# Refining a minibinder against a winged helix protein

The target is a winged helix DNA-binding domain-containing protein from Microbacterium, or possibly one domain of it. The binding site lies mostly on β-strands and mixes arginines with nonpolar side chains.

Target sequence: MNGTTWLSGANADSPRVSPVHRVRLAPAAARLWRVVAPDGRVIGHLQALGDGPSVRWVAKRFHVASRAFRELGEFWSADDAVQSLLFAR

The starting binder has 91 residues: MSEAEKILKALEAALKNLGKNKDYGVLVPIGEDIELEIFDDGDGTIIILEFDANGNPPKMYDAKSKEEAVELLSKKYGFDKEVLKKVLLSR

Computed backbone of the complex, before any changes:
Amino acid sequence: MNGTTWLSGANADSPRVSPVHRVRLAPAAARLWRVVAPDGRVIGHLQALGDGPSVRWVAKRFHVASRAFRELGEFWSADDAVQSLLFAR
Amino acid sequence: MSEAEKILKALEAALKNLGKNKDYGVLVPIGEDIELEIFDDGDGTIIILEFDANGNPPKMYDAKSKEEAVELLSKKYGFDKEVLKKVLLSR
Repeated sequence: MNGTTWLSGANADSPRVSPVHRVRLAPAAARLWRVVAPDGRVIGHLQALGDGPSVRWVAKRFHVASRAFRELGEFWSADDAVQSLLFAR
Repeated sequence: MSEAEKILKALEAALKNLGKNKDYGVLVPIGEDIELEIFDDGDGTIIILEFDANGNPPKMYDAKSKEEAVELLSKKYGFDKEVLKKVLLSR
């Protein structure tokens, strides 16, 4: 055992996010996490695209009025993706 | 407190934040493999996103009123209507 994830990695490692944002990441699926505020509400989602050092992070938010997810952007770090959710309107 | 009472209290606590920000959902776990994100549109419409653990796009349901949401959640997931009424209709 390599001491990391299994080769078939059903769940990717949780992305690294600065504690300064005061959120937690809750798995929603193998490549999808919820960004959860301190009061337990979901402020958005992060989706991993690709693996390894070239992974991209897509920040998404569900817009109730349009009944659709809106992508806020793709980022090279999960931290930037979280920041986009915290400051988006 | 029994396990069932703990689950019902957690459900009530999660739903208390419903609608406090229209763009933020409340997370409600159902069993082991289903999680809901529930939104209040502010006009009485309740949107429910049902996530499975497989990464599929969530299924979406809407109810035209909180009363319809009580019926839908009770019918689909077995929640106690009286608990749902207290949380959804007393707000």

All structures and binding effects here are computed rather than measured, and may be mistaken.

At the start, the backbone of binder Gly25 hydrogen-bonds to that of target Val42. The binder's Glu35 and Glu37 form salt bridges with target Arg34, while its Phe39, Ile47, Leu49 and Met60 surround target Phe62. Each variant is made from, and compared with, the best design so far.

## Variant 1

With the binder mutations Val26 to Gly, Glu35 to Gln, Phe39 to Ser and Asp41 to Glu, predicted binding gets much worse. No reliable pose emerges. Gln35 lacks the charge that paired with target Arg34, Ser39 lacks the ring that covered target Phe62 and Val64, and glycine may loosen the first strand. Their effects cannot be separated, and the starting design stays.

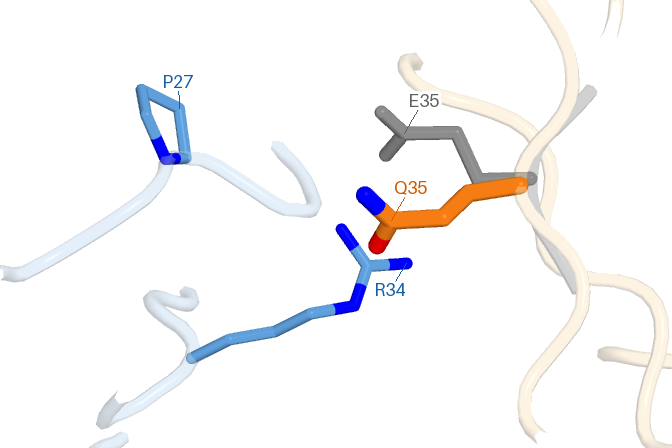
Glu35 to Gln near target Pro27 and Arg34, overlaid on the earlier pose, with the old side chain gray, the new one orange and target residues blue. Dashes in these pictures mark polar contacts in a single prediction; a bond that most other predictions lack is treated as absent in the text.

## Variant 2

Modelled with the target, the variant carrying Gly25 to Val, Glu35 to Tyr, Leu49 to Phe and Ala53 to Leu appears to be a far weaker binder. Its position is uncertain. All four mutations add bulk, which might crowd the backbone pairing with target Val42 or the patch at target Phe62 and Phe69. None is kept.

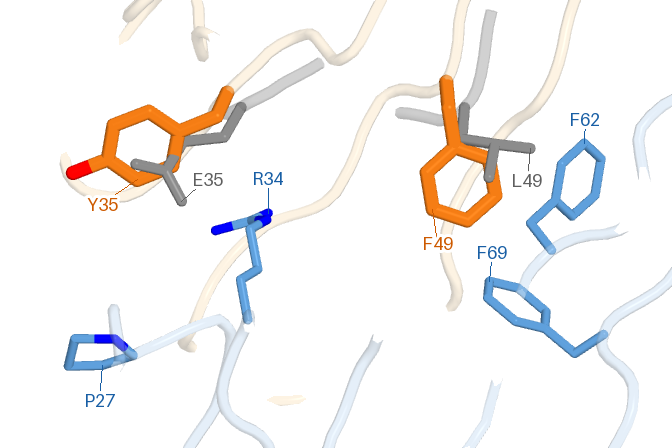
Leu49 to Phe and Glu35 to Tyr, overlaid on the earlier pose, with target Arg34, Phe62 and Phe69.

## Variant 3

Computationally, the binder carrying Lys20 to Glu, Tyr24 to Leu, Leu49 to Thr and Ala53 to Leu compares very unfavorably with the starting design, which stays. The model cannot place it with confidence. Tyr24 lay against target Arg41 and Ile43, and Leu49 against target Phe62 and Phe69. Smaller replacements may cover these surfaces poorly, though no mutation is tested alone.

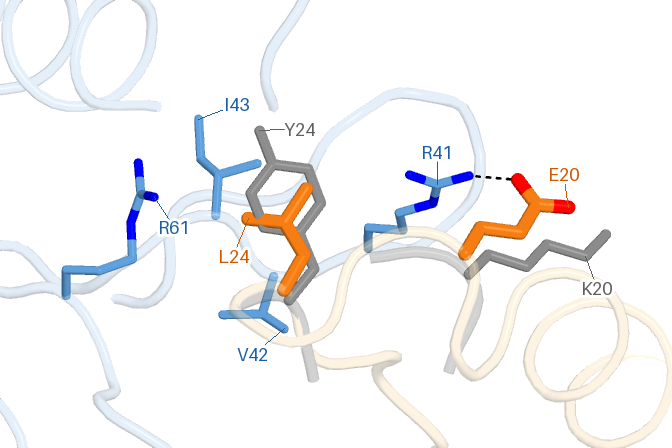
Tyr24 to Leu and Lys20 to Glu, with target Arg41, Ile43 and Arg61.

## Variant 4

In predicted binding, the Phe39 to Tyr variant is improved, and it becomes the best design so far. Tyrosine keeps the ring against target Phe62 and Val64, while binder Glu37 and Phe51 gain packing against target His45. The added hydroxyl has no evident partner, so the benefit may come from a small adjustment in fit.

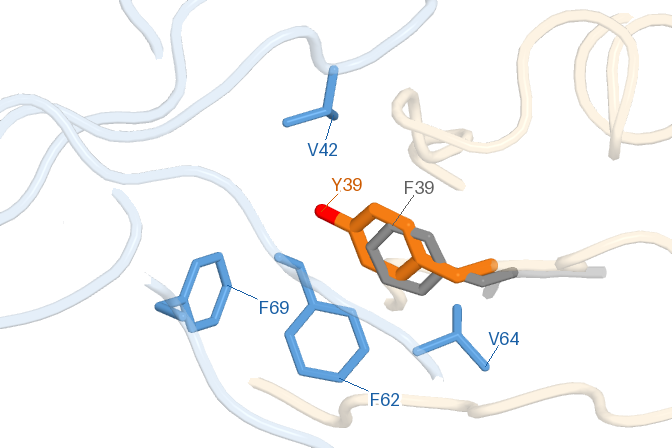
Phe39 to Tyr beside target Phe62, Val64 and Phe69.

## Variant 5

For Phe51 to Leu with Met60 to Leu, the model expects binding to fall sharply. Leu60 retains methionine's partners, target Phe62 and Arg67. Leu51 keeps target Ala28 but trades target Arg34 and His45 for Phe69, which binder Leu49 no longer touches. A new salt bridge from binder Asp41 to target Arg67 does not compensate. Losing the broad ring is a plausible cause, although Leu60 could contribute, and both mutations are dropped.

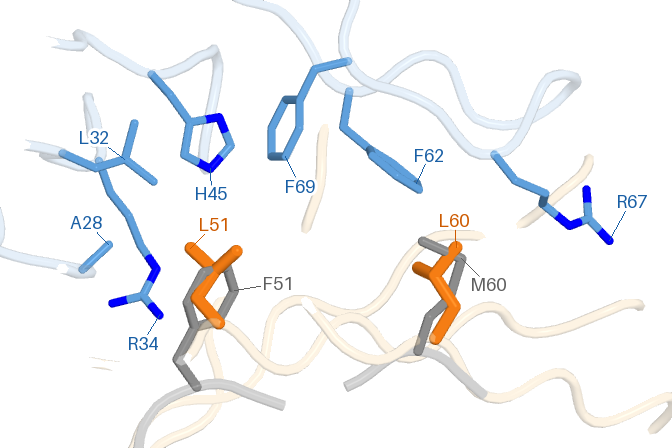
Phe51 to Leu and Met60 to Leu, with target Ala28, Arg34, His45, Phe62, Arg67 and Phe69.

## Variant 6

Against the target, the Leu27 to Phe variant is predicted to perform on par with the best design so far. The larger side chain keeps target Arg34 and also reaches Val42. This extra contact brings no clear benefit, and Leu27 stays.

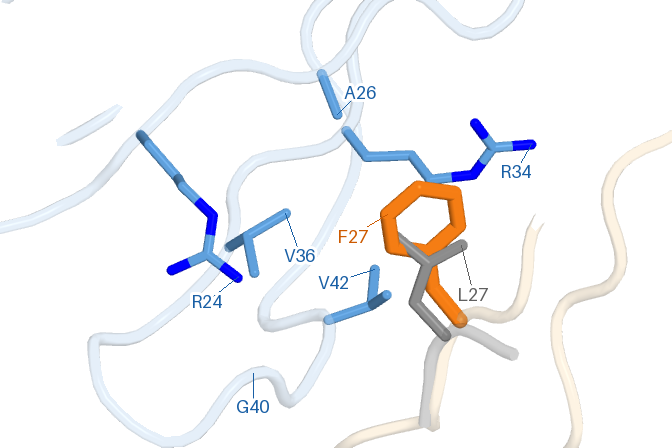
Leu27 to Phe near target Arg34, Val36 and Val42.

## Variant 7

With Tyr24 to Glu and Pro29 to Lys, predicted binding gets better, and both mutations are carried forward. Glu24 preserves tyrosine's packing against target Arg41 and Ile43 and adds salt bridges to target Arg61 and Arg89, despite the like charge of target Asp39 nearby. Binder Asp23 also gains a hydrogen bond to the backbone of target Val64. Charge pairing is the likelier explanation, since position 29 makes no lasting contact, but an indirect effect of Lys29 remains possible.

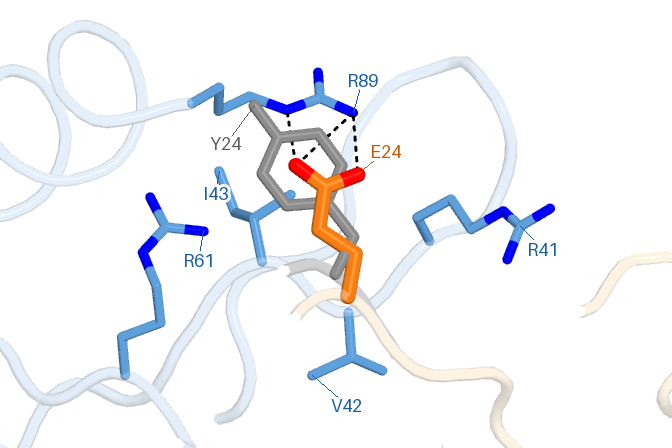
Tyr24 to Glu among target Arg41, Ile43, Arg61 and Arg89.

## Variant 8

In the modelled complex, the variant combining Gly25 to Ser, Leu27 to Phe, Glu35 to Ser and Glu37 to Asp is seemingly a stronger binder. It becomes the best design so far.

Ser25 preserves the backbone pairing with target Val42, and Phe27 now spreads across target Ala26, Arg34, Val36 and Val42. Ser35 exchanges a salt bridge with target Arg34 for a hydrogen bond, showing that a charge here is dispensable. Asp37 keeps its own salt bridge to that arginine and its hydrogen bond to target His45. Elsewhere, binder Ala53 gains a backbone hydrogen bond with target Ala30, and binder Phe51 moves from target His45 to Leu32.

Phe27 alone made little difference, so the shorter side chains at 35 and 37 may let its ring settle more fully. The credit belongs to the set.

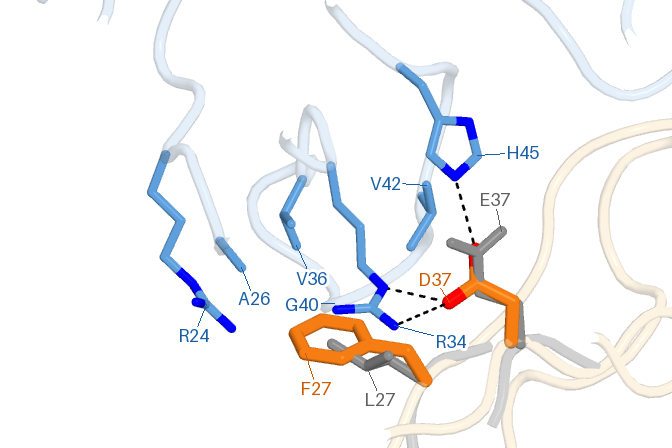
Glu37 to Asp and Leu27 to Phe, with target Ala26, Arg34, Val36, Val42 and His45.

## Variant 9

By computation, the binder carrying Glu24 to Arg and Tyr39 to His compares unfavorably with the best design so far, and is set aside. Glu24, by now paired with target Arg41 and Arg89, gives way to a positive charge close to target Arg61. His39 still meets target Phe62 and Val64, with a smaller, more polar ring. The charge reversal probably costs more, though both may matter.

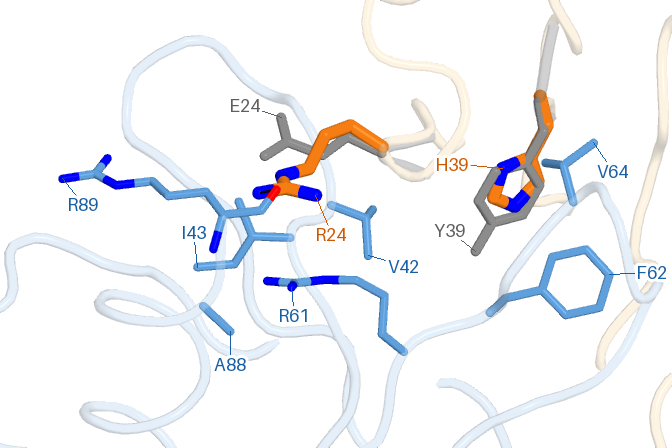
Glu24 to Arg and Tyr39 to His, with target Arg61, Phe62, Val64 and Arg89.

## Variant 10

As for expected binding, the Asp52 to Glu variant is essentially unchanged. Either acid only grazes target Ala28 and Ala29, which offer no charge to pair with. Asp52 stays.

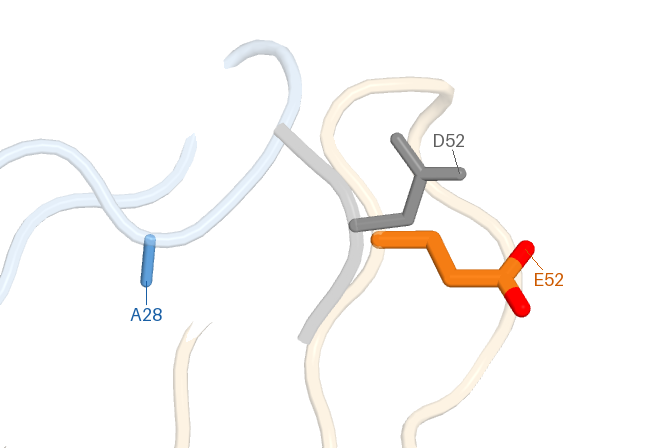
Asp52 to Glu near target Ala28.

## Variant 11

For Asp43 to Glu, the model expects binding to hold. Neither side chain makes lasting contact with the target from this loop, so the added length probably has nothing to reach. Asp43 stays.

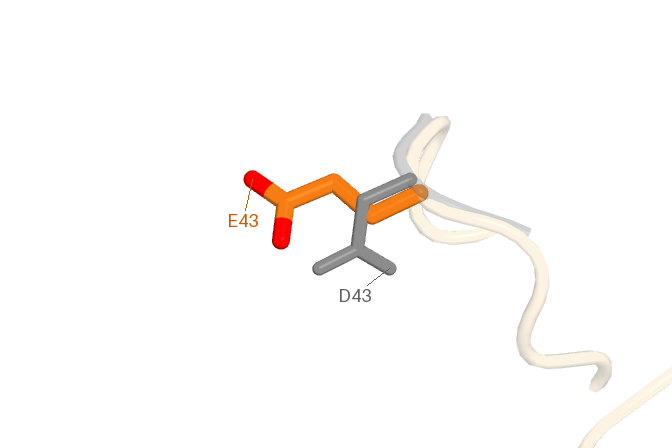
Asp43 to Glu, with no target residue close enough to draw.

## Variant 12

The Val83 to Ala variant is predicted to perform about as well as the best design so far. The position lies in the binder's third helix, off the interface, which likely explains the tolerance. Val83 stays.

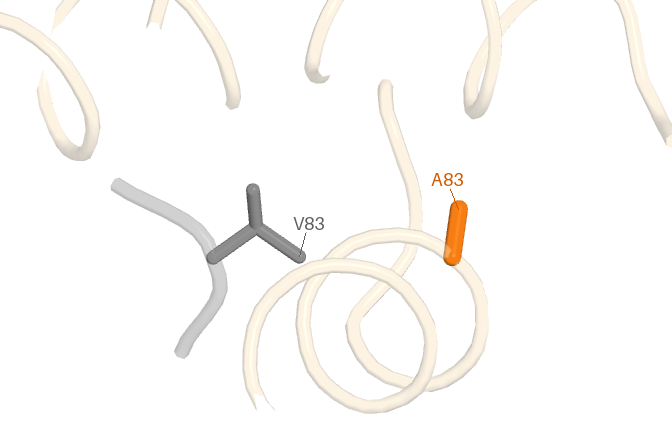
Val83 to Ala, with the old binder overlaid on the new pose and no target residue nearby.

## Variant 13

When it comes to Glu24 to Val, Phe27 to Leu, Asp41 to Asn and Asp62 to Asn, predicted binding gets much worse. Positions 24 and 27 both lose steady contact with the target, and binder Asn17 loses its hydrogen bond to the backbone of target Asp39. Asn41 still touches target Val64, but Asn62 reduces a salt bridge with target Arg67 to a hydrogen bond. Removing three negative charges and a ring together appears to loosen the interface, and the set is dropped.

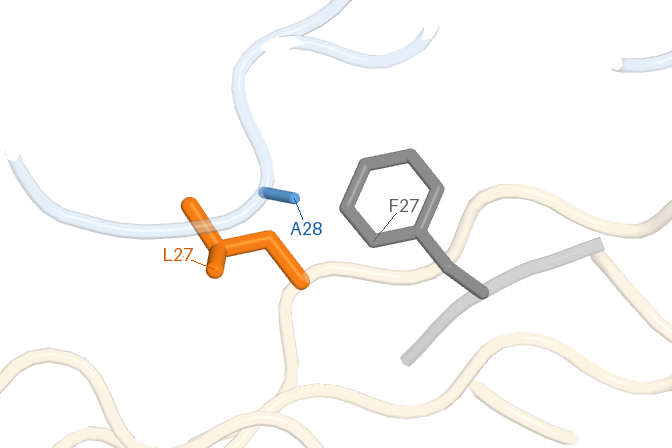
Phe27 to Leu, with the old binder overlaid on the new pose and target Ala28 shown.

## Variant 14

Modelled in complex, the variant with Asn17 to Glu and Thr45 to Asn looks like a weaker binder. Glutamate cannot donate a hydrogen bond as asparagine can, which may explain why the link to the backbone of target Asp39 disappears. Glu17 merely brushes target Arg41, and position 45 loses its faint contact with target Arg67. Neither mutation is kept.

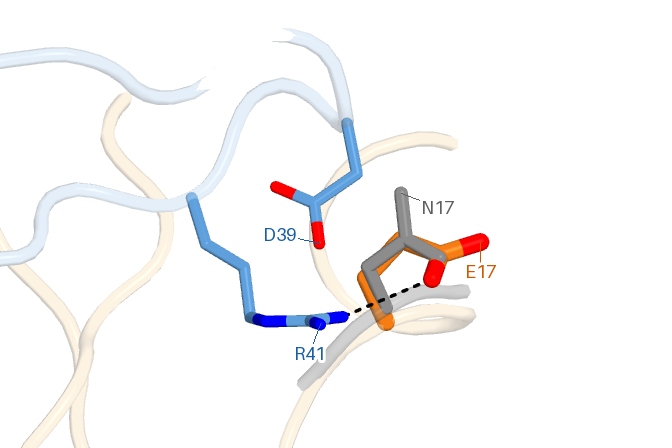
Asn17 to Glu near target Asp39 and Arg41.

## Variant 15

Computationally, the binder carrying Ala53 to Lys binds comparably to the best design so far. The hydrogen bond with target Ala30 runs between backbones and survives, suggesting that the side chain matters little. Ala53 stays.

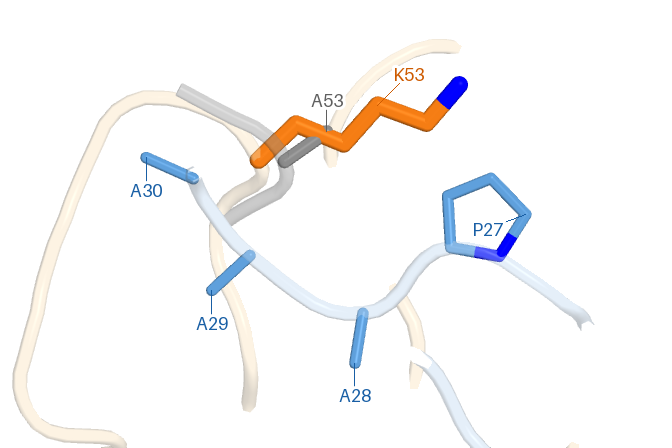
Ala53 to Lys beside target Ala28, Ala29 and Ala30.

## Variant 16

In predicted binding, the variant with Glu24 to Asn, Phe27 to Glu, Pro58 to Leu and Met60 to Val is severely impaired. No dependable pose is found. Asn24 lacks the charge for target Arg41 and Arg89, Glu27 puts an acid where a ring covered target Val36 and Val42, and Val60 has less reach toward target Phe62. Any of these, or the lost proline, could contribute, and none is kept.

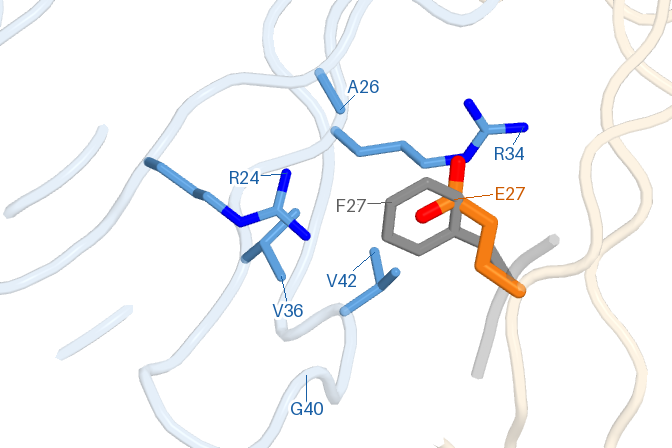
Phe27 to Glu, overlaid on the earlier pose, with target Ala26, Arg34, Val36 and Val42.

## The final design

The best design overall is variant 8, which includes the mutations of variants 4 and 7. It is predicted to bind far better than the starting design, with a confidently modelled interface.

Final sequence: MSEAEKILKALEAALKNLGKNKDESVFVKIGEDISLDIYDDGDGTIIILEFDANGNPPKMYDAKSKEEAVELLSKKYGFDKEVLKKVLLSR

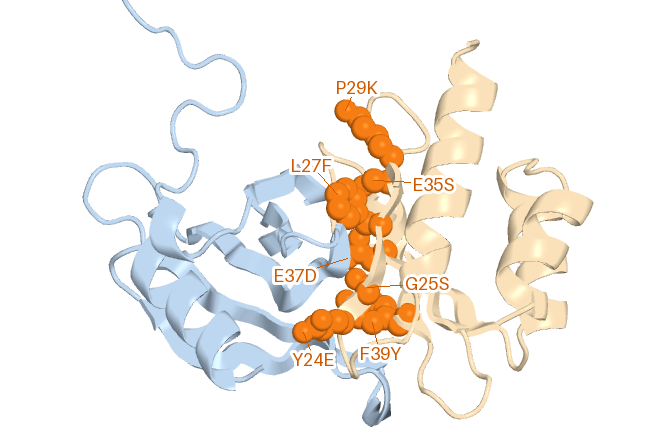
The final complex, with the target pale blue, the binder pale orange and side chains that differ from the start as orange spheres.

## What this target wants from a binder

The predictions favor acids facing the target's arginines: binder Glu24 with Arg41 and Arg89, Asp37 with Arg34, and Asp62 with Arg67. Small serines suit binder position 25, whose backbone pairs with target Val42, and position 35, beside target Arg34. Binder Asn17 supplies a hydrogen bond to the backbone of target Asp39.

Nonpolar packing carries the rest. The models favor binder Tyr39 against target Phe62 and Val64, flanked by binder Ile47, Leu49 and Met60. They also favor binder Phe51 against target Ala28 and Leu32, and Phe27 over target Val36 and Val42 when accompanied by the short Ser35 and Asp37.

The predictions argue against a positive charge at binder position 24, stripping away several acids, shrinking the interface rings, or disturbing Leu49 and Met60, although each warning rests on combined mutations. The single substitutions tried at positions 43, 52, 53 and 83 leave expected binding about the same.